The target is a PqqD family protein from an Oscillospiraceae bacterium.

Target sequence: MKLKYNFVMNKVADKTVAVAVGDDLANFGGFIKMNDTGAFIFGLLKKDITKEEIINAVMNEYEGVTKPEAEASVSEFLDQLKQSDVIE

Starting nanobody, numbered sequentially along the chain: QVQLQESGGGLVQPGGSLRLSCAASGLSISYFDLSWYRQAPGKERELVATTEAVTGSTQYADSVKGRFTISRDNAKNTVSLQMNSLKPEDTAVYYCNLLLRISLAEVWYWGQGTQVTVSS

Predicted complex (target, then binder):
């Protein structure tokens, strides 16, 4: 799975904002505002990656996160990004 | 691709009515909070009406309460704004807006806008 569009990401106050760039701006006229965890996962999706690889990356980046917690959080976020036509 | 297309704008006399429509493609609107915003020349964009996905709750700017009605049609993938008793102060470009609140993010989509002009 990966992002459908090319995004640039910028930190704005305590959030990260992603906007489509280049030819994809005409195809994705929205923007995405994320917390730090969302931005971390979103950055991984710039390349083709599996859900399990994302879960492992979250567990390595965030000390003290259990596998069930990471799986639940990652699965919910990815499903919601799919519903919003952001990922393949 | 996600596309939002507003329609139904135009020139109308004071006291008249218009119905704006926003048709979405490339996604289902059923999960989104749906809103209409407007922007008059030289002014900031302001919220006009909103309908929430989860609760079905509607909210309106005080200046339009009792005159405007927002409605969602998930089957047709459209959101509409019925505008009655129009006044010159309602003159603006009207934008439809989709917002999905998700666990770690908010996803925002904007239409290109439709002009509403209320003048004699």
């Amino acid at each position: 799975m990966k992002l459908k569009y090319n995004f640039v990401m910028n930190k704005v106050a305590d959030k990260t904002v992603a906007v489509a760039v280049g030819d994809d701006l005409a195809n994705f006229g929205g923007f995405i505002k994320m917390n730090d965890t969302g931005a971390f996962i979103f950055g991984l999706l710039k390349k083709d990656i599996t859900k399990e690889e994302i879960i492992n990356a979250v567990m390595n980046e965030y000390e003290g996160v259990t596998k069930p917690e990471a799986e639940a959080s990652v699965s919910e976020f990815l499903d919601q990004l799919k519903q919003s036509d952001v990922i393949e | 691709q996600v596309q939002l297309q507003e329609s139904g704008g135009g020139l109308v006399q004071p006291g008249g009515s218009l119905r704006l429509s926003c048709a979405a493609s490339g996604l289902s609107i059923s999960y989104f909070d749906l809103s209409w915003y407007r922007q008059a020349p030289g002014k900031e964009r302001e919220l006009v009406a909103t309908t929430e996905a989860v609760t079905g709750s509607t909210q309106y700017a005080d200046s339009v309460k009792g005159r405007f009605t927002i409605s969602r049609d998930n089957a047709k993938n459209t959101v509409s704004l019925q505008m009655n008793s129009l006044k010159p102060e309602d003159t603006a470009v009207y934008y439809c807006n989709l917002l999905l609140r998700i666990s770690l993010a908010e996803v925002w989509y904007w239409g290109q806008g439709t002009q509403v002009t209320v003048s004699s």

The structures here were computed rather than measured, so every effect on binding is a prediction.

## Step 1: Position 109

Threonine went in place of the nanobody's Tyr109, a CDR3 residue that lay against target Phe28 and hydrogen-bonded to the backbone of target Ser84. The mutant was predicted to bind worse than the starting design, which remained the reference. No reliable pose emerged, but threonine was probably too short to span those partners.

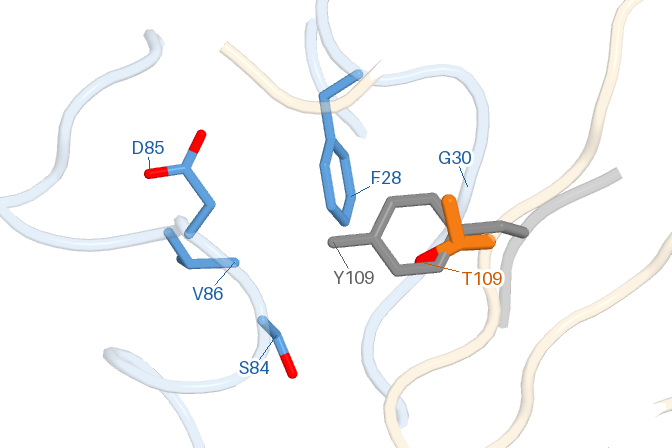
Threonine (orange) in place of Tyr109 (gray), with target residues including Phe28 and Ser84 in blue. Here and below, any dashes link polar atoms that lie close in one sampled model; a bond that most other predictions lack is treated as absent in the text.

## Step 2: Position 105

Valine was tried in place of CDR3's Ala105, which nestled against target Met34 and Phe77. The modelled interaction got much weaker. The binding geometry was uncertain, though a branched side chain may simply have overfilled a space suited to one methyl group.

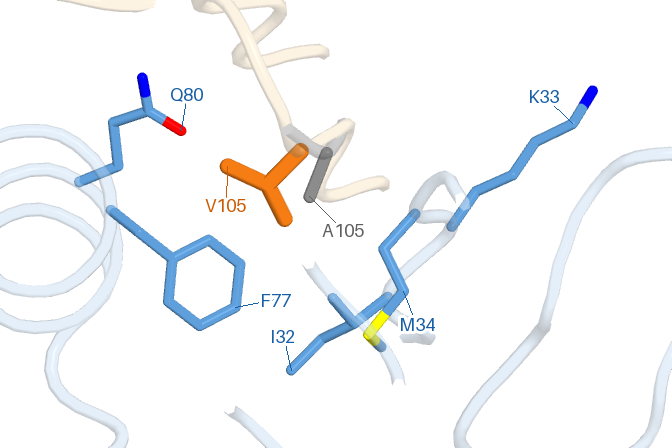
Valine in place of Ala105, near target Met34 and Phe77.

## Step 3: Position 102

Leucine in place of Ile102 altered a CDR3 side chain that rested on the target's helical Phe77 and Gln80, along with Leu81. This design was expected to be a weaker binder and could not be placed convincingly. Since the two residues are isomers, shape presumably mattered more than hydrophobicity.

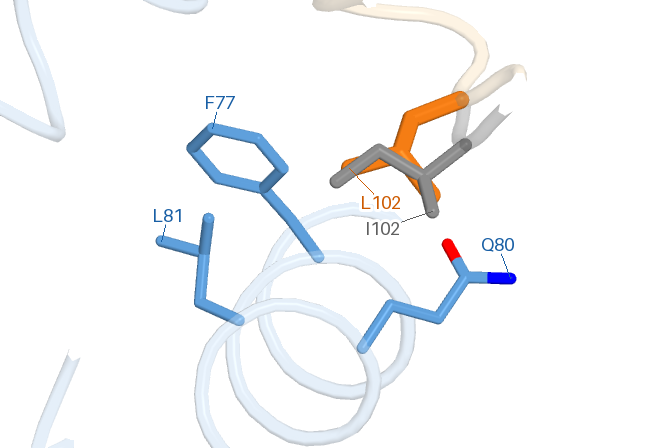
Leucine in place of Ile102, beside target Phe77, Gln80 and Leu81.

## Step 4: Position 104

Next came serine in place of Leu104. This CDR3 leucine made a main-chain hydrogen bond with target Asn35 and packed against that residue, Thr37, Gly38 and Phe77. The modelled interface deteriorated sharply, leaving no dependable pose. A small hydroxyl side chain would likely leave this largely nonpolar patch uncovered.

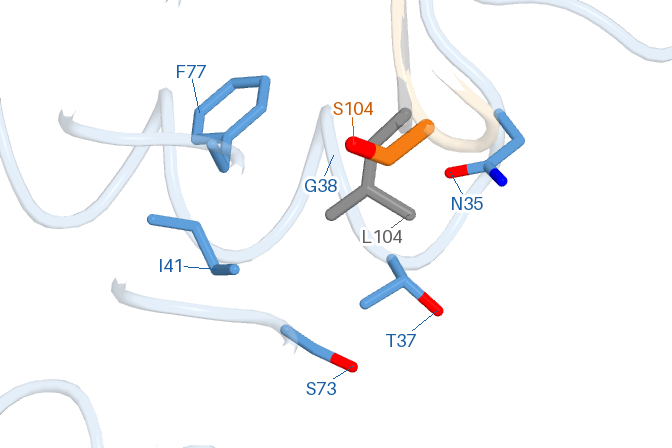
Serine in place of Leu104, among target Asn35, Thr37, Gly38 and Phe77.

## Step 5: Position 26

In CDR1, serine went in place of Gly26, which only grazed target Asp85. Predicted binding was essentially unchanged, and the reference stood. The serine found no lasting partner, suggesting a peripheral position, although the nanobody's Gln1 gained a hydrogen bond to target Asn27.

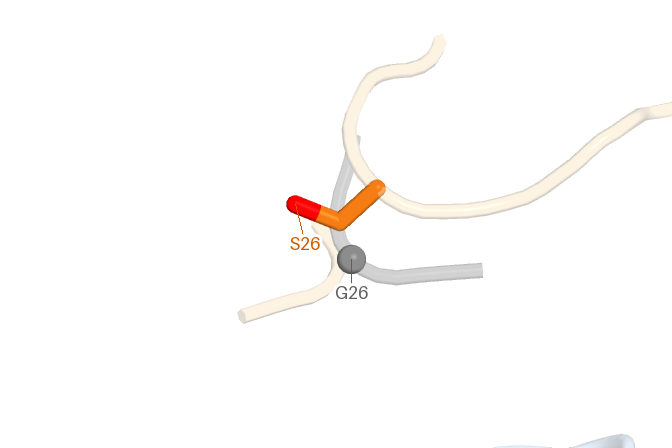
Serine in place of Gly26, with no target residue close enough to show.

## Step 6: Position 108

Methionine was put in place of CDR3's Trp108, which paired its backbone with that of target Phe31, on a strand, and also packed against it. The modelled interaction got weaker. The pose was unresolved, but a flexible chain may be a poorer partner for phenylalanine than a flat ring.

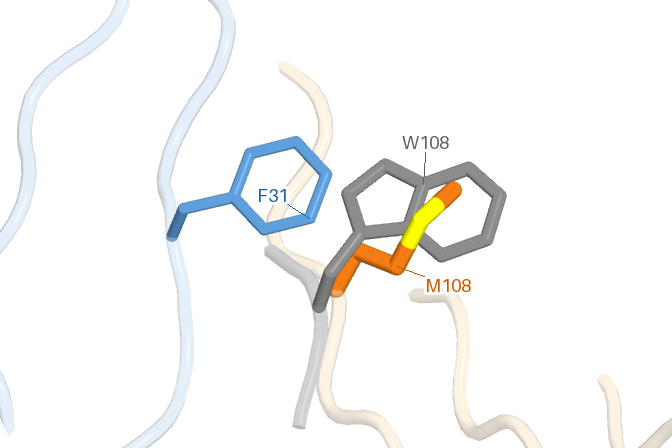
Methionine in place of Trp108, next to target Phe31.

## Step 7: Position 103

Threonine in place of Ser103 added a methyl group to a CDR3 residue that touched target Glu76 and hydrogen-bonded to target Gln80 through both backbone and side chain. The mutant was predicted to bind worse. With no trustworthy pose, I can only suggest that branching next to the backbone disturbed the loop.

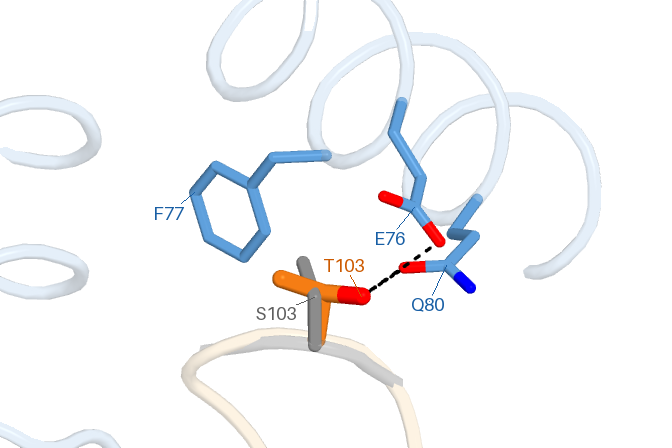
Threonine in place of Ser103, near target Glu76 and Gln80.

## Step 8: Position 103

Tyrosine was then tried in place of the same Ser103, beside target Glu76 and Gln80. A far weaker binder was expected. Again the complex was poorly defined, and the long, rigid phenol may have found no comfortable fit against the target's helix.

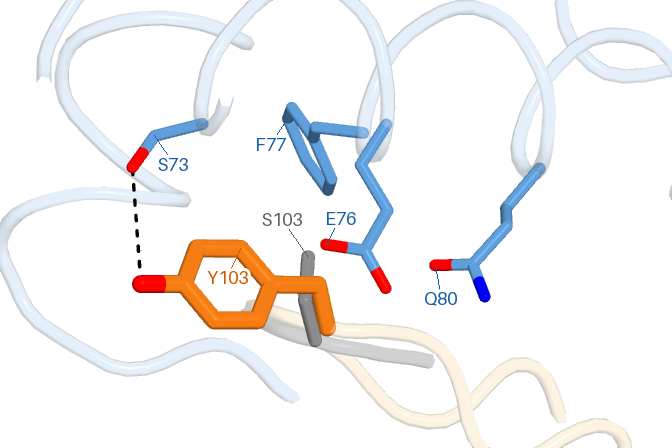
Tyrosine in place of Ser103, with target Ser73, Glu76, Phe77 and Gln80.

## Step 9: Position 108

Tyrosine went in place of Trp108, the nanobody's partner for target Phe31. The modelled interface improved, and this design became the reference. Tyrosine preserved the backbone bond and the packing, and also reached target Lys33. Its ring could lie along the lysine's aliphatic stem, which may have helped in this setting.

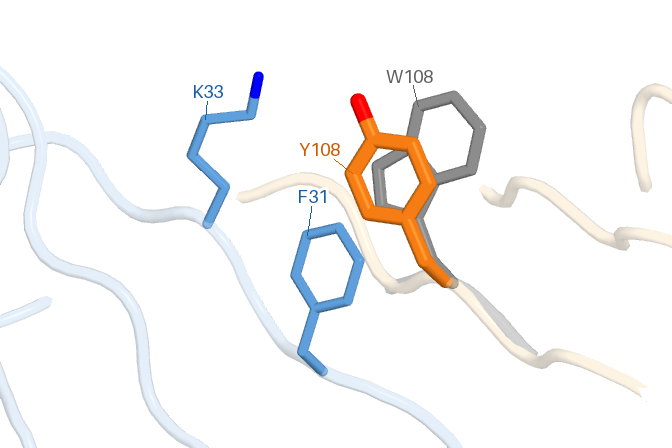
Tyrosine in place of Trp108, alongside target Phe31 and Lys33.

## Step 10: Position 108

Serine in place of the new Tyr108 removed the ring that touched target Phe31 and Lys33. Binding was predicted to be much worse, and no clear pose was found. Serine can offer the same backbone bond, so the missing aromatic surface was the likely cause.

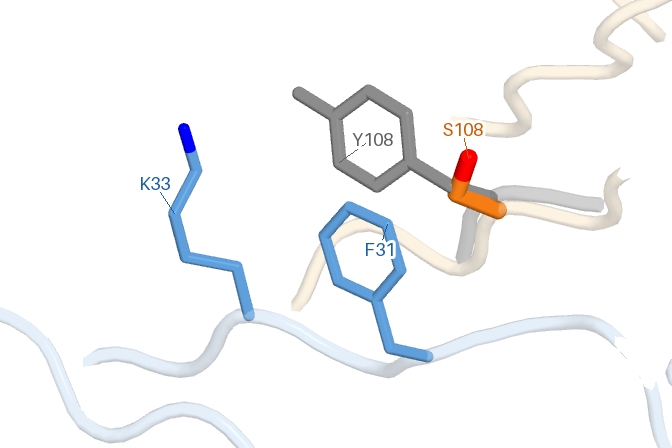
Serine in place of Tyr108, near target Phe31 and Lys33.

## Step 11: Position 100

Histidine was introduced in place of Leu100, a CDR3 residue that just brushed target Ser84. The modelled interaction got stronger, and the histidine joined Tyr108 in the reference. It hydrogen-bonded to Ser84, while the nanobody's Tyr31, Phe32 and Val107 picked up packing against target Gln83, Ser84 and Val86, respectively. A polar ring plausibly suited this polar end of the helix better than leucine.

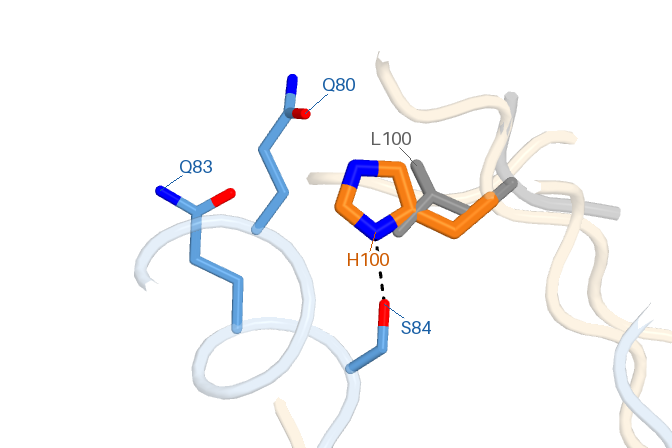
Histidine in place of Leu100, facing target Gln80, Gln83 and Ser84.

## Step 12: Position 104

Isoleucine went in place of Leu104, whose target partners were Asn35, Thr37, Gly38 and Phe77. The design was expected to be a much weaker binder. Isoleucine kept all those contacts, but neighboring Ser103 lost its hold on target Glu76 and Gln80. The nanobody's His100 and Tyr109 gained packing on target Gln80 and Gly30, respectively. Branching near the backbone probably shifted the loop at Ser103's expense.

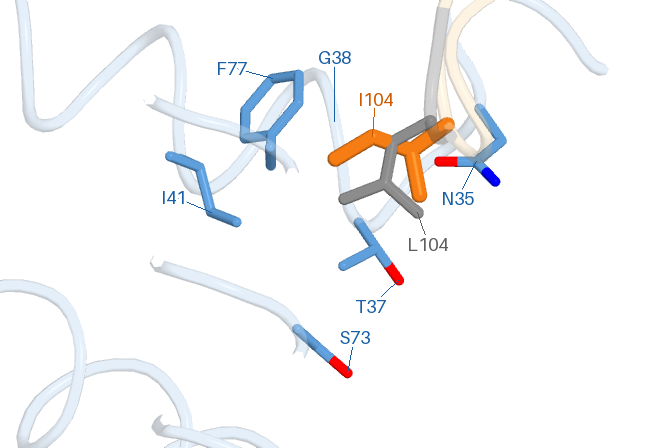
Isoleucine in place of Leu104, among target Asn35, Thr37, Gly38 and Phe77.

## Step 13: Position 103

Histidine was tried in place of Ser103, which still contacted target Glu76 and Gln80. The modelled interaction stayed about as strong, so the reference kept serine. Histidine retained the backbone bond to Gln80, hydrogen-bonded to target Ser73 and packed on Ser73, Glu76 and Phe77. These gains were perhaps offset, as the nanobody's Ala105 lost target Phe77 and its Gln1 lost the bond to target Asn27. Size alone was therefore unlikely to explain the earlier results here.

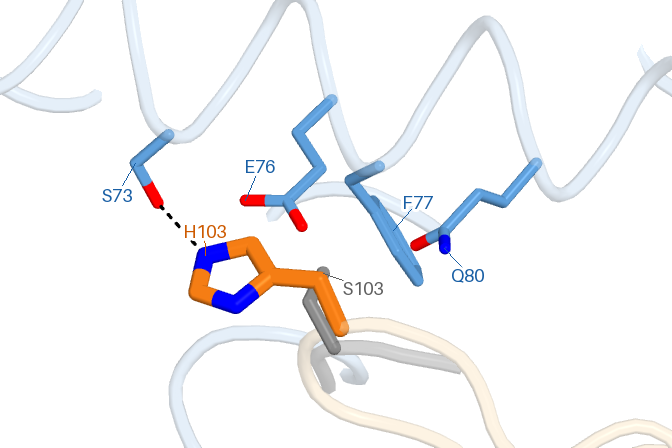
Histidine in place of Ser103, with target Ser73, Glu76, Phe77 and Gln80.

## Step 14: Position 104

Threonine in place of Leu104 put a shorter, polar residue against the target patch running from Asn35 to Gly38 and across to Phe77. The modelled interface deteriorated badly. Threonine kept the other partners but missed Phe77. As with isoleucine, the nanobody's Ser103 let go of target Glu76 and Gln80 while His100 leaned on Gln80. The site seemed to need both leucine's reach and its shape.

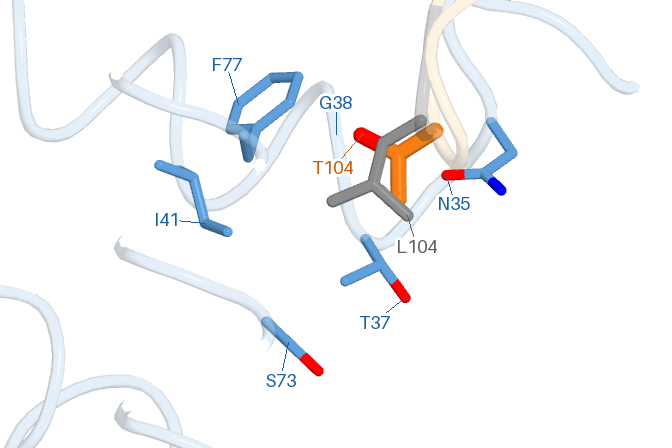
Threonine in place of Leu104, near target Asn35, Thr37, Gly38 and Phe77.

## Step 15: Position 108

Tryptophan returned in place of Tyr108, which in this reference contacted only target Phe31. Predicted binding hardly moved, and tyrosine stayed. Both rings gave the same packing and backbone bond, suggesting that aromatic character was the main need and that tyrosine's earlier advantage depended on context.

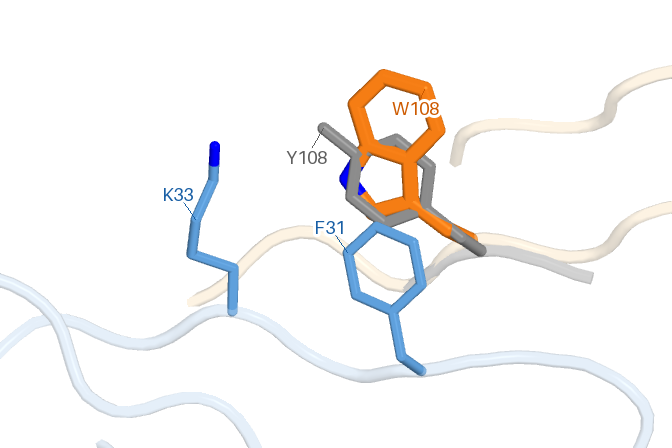
Tryptophan in place of Tyr108, beside target Phe31 and Lys33.

## Step 16: Position 102

Glycine in place of Ile102 removed the side chain resting on target Phe77, Gln80 and Leu81. The mutant was predicted to bind far better and became the reference. Glycine itself only skimmed target Glu76 and Gln80. The nanobody's His100, however, traded its bond to target Ser84 for one to Gln83, and gained packing and a backbone bond with Gln80. Its Ser103 lost packing on target Glu76, and its Gln1 lost the bond to target Asn27. Where leucine had kept the bulk, glycine probably freed the loop to settle differently against the helix.

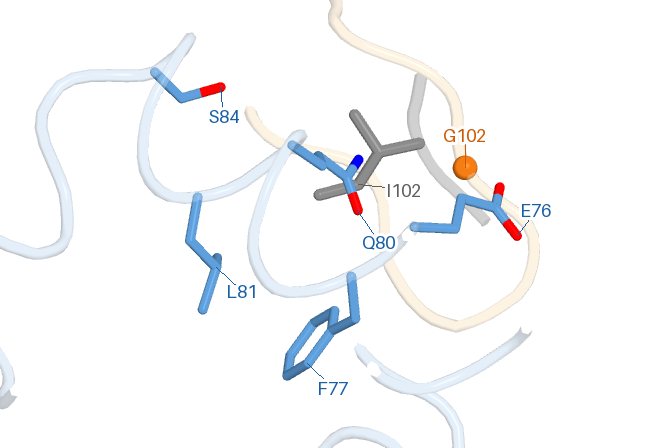
Glycine in place of Ile102, near target Glu76, Phe77, Gln80 and Leu81.

## Step 17: Position 103

Alanine went in place of Ser103, which now bonded to target Asn35 and Glu76 through its backbone and to Glu76 through its hydroxyl. The design was expected to bind about equally well, and serine was retained. Alanine kept only the Asn35 bond, and the nanobody's Val107 lost contact with target Gln80. The hydroxyl apparently contributed little in this arrangement.

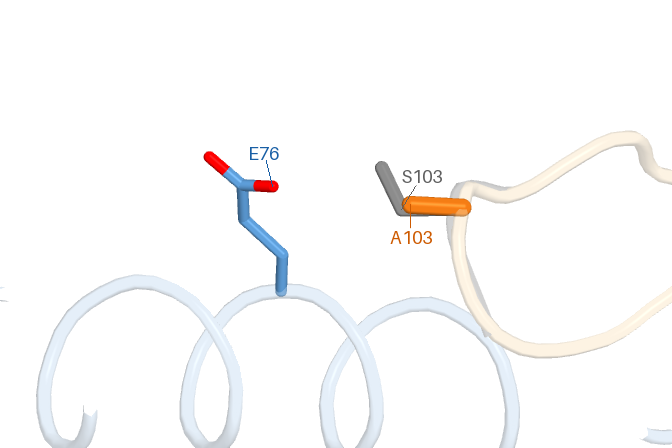
Alanine in place of Ser103, next to target Glu76.

## What the predictions favor

The best design carried three mutations: histidine in place of Leu100, glycine in place of Ile102 and tyrosine in place of Trp108. It had a confidently modelled interface and was predicted to bind far better than the starting nanobody.

Final sequence: QVQLQESGGGLVQPGGSLRLSCAASGLSISYFDLSWYRQAPGKERELVATTEAVTGSTQYADSVKGRFTISRDNAKNTVSLQMNSLKPEDTAVYYCNLLHRGSLAEVYYWGQGTQVTVSS

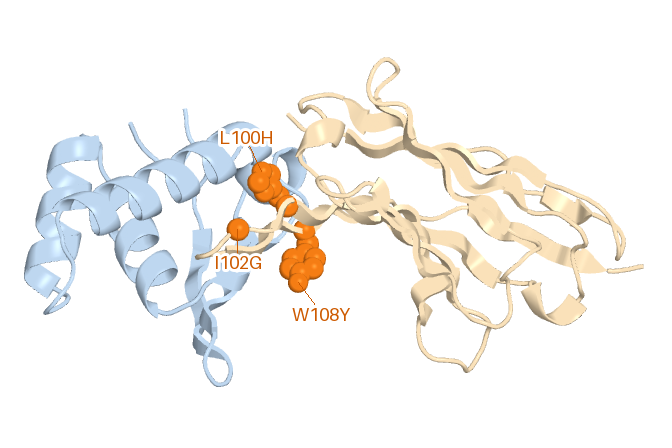
The final complex, with the target pale blue, the nanobody pale orange and the mutated side chains as orange spheres.

In these models, CDR3 carried the interface, with the backbones of nanobody Leu104, Glu106 and Tyr108 bonding to those of target Asn35, Lys33 and Phe31. The predictions favor leucine at binder position 104 against target Thr37, Gly38 and Phe77, and a small alanine at 105 against target Met34 and Phe77. They also favor an aromatic ring at 108 for target Phe31, and tyrosine at 109 to reach target Phe28 and Ser84.

Along the target's helix, they favor a hydrogen-bonding histidine at binder position 100, near Gln80 and Gln83, and glycine at 102. Position 103 tolerated serine, histidine or alanine in the backgrounds tried. They argue against bulk at 102, threonine or tyrosine at 103, short or beta-branched residues at 104, valine at 105, and giving up the ring at 108 or 109.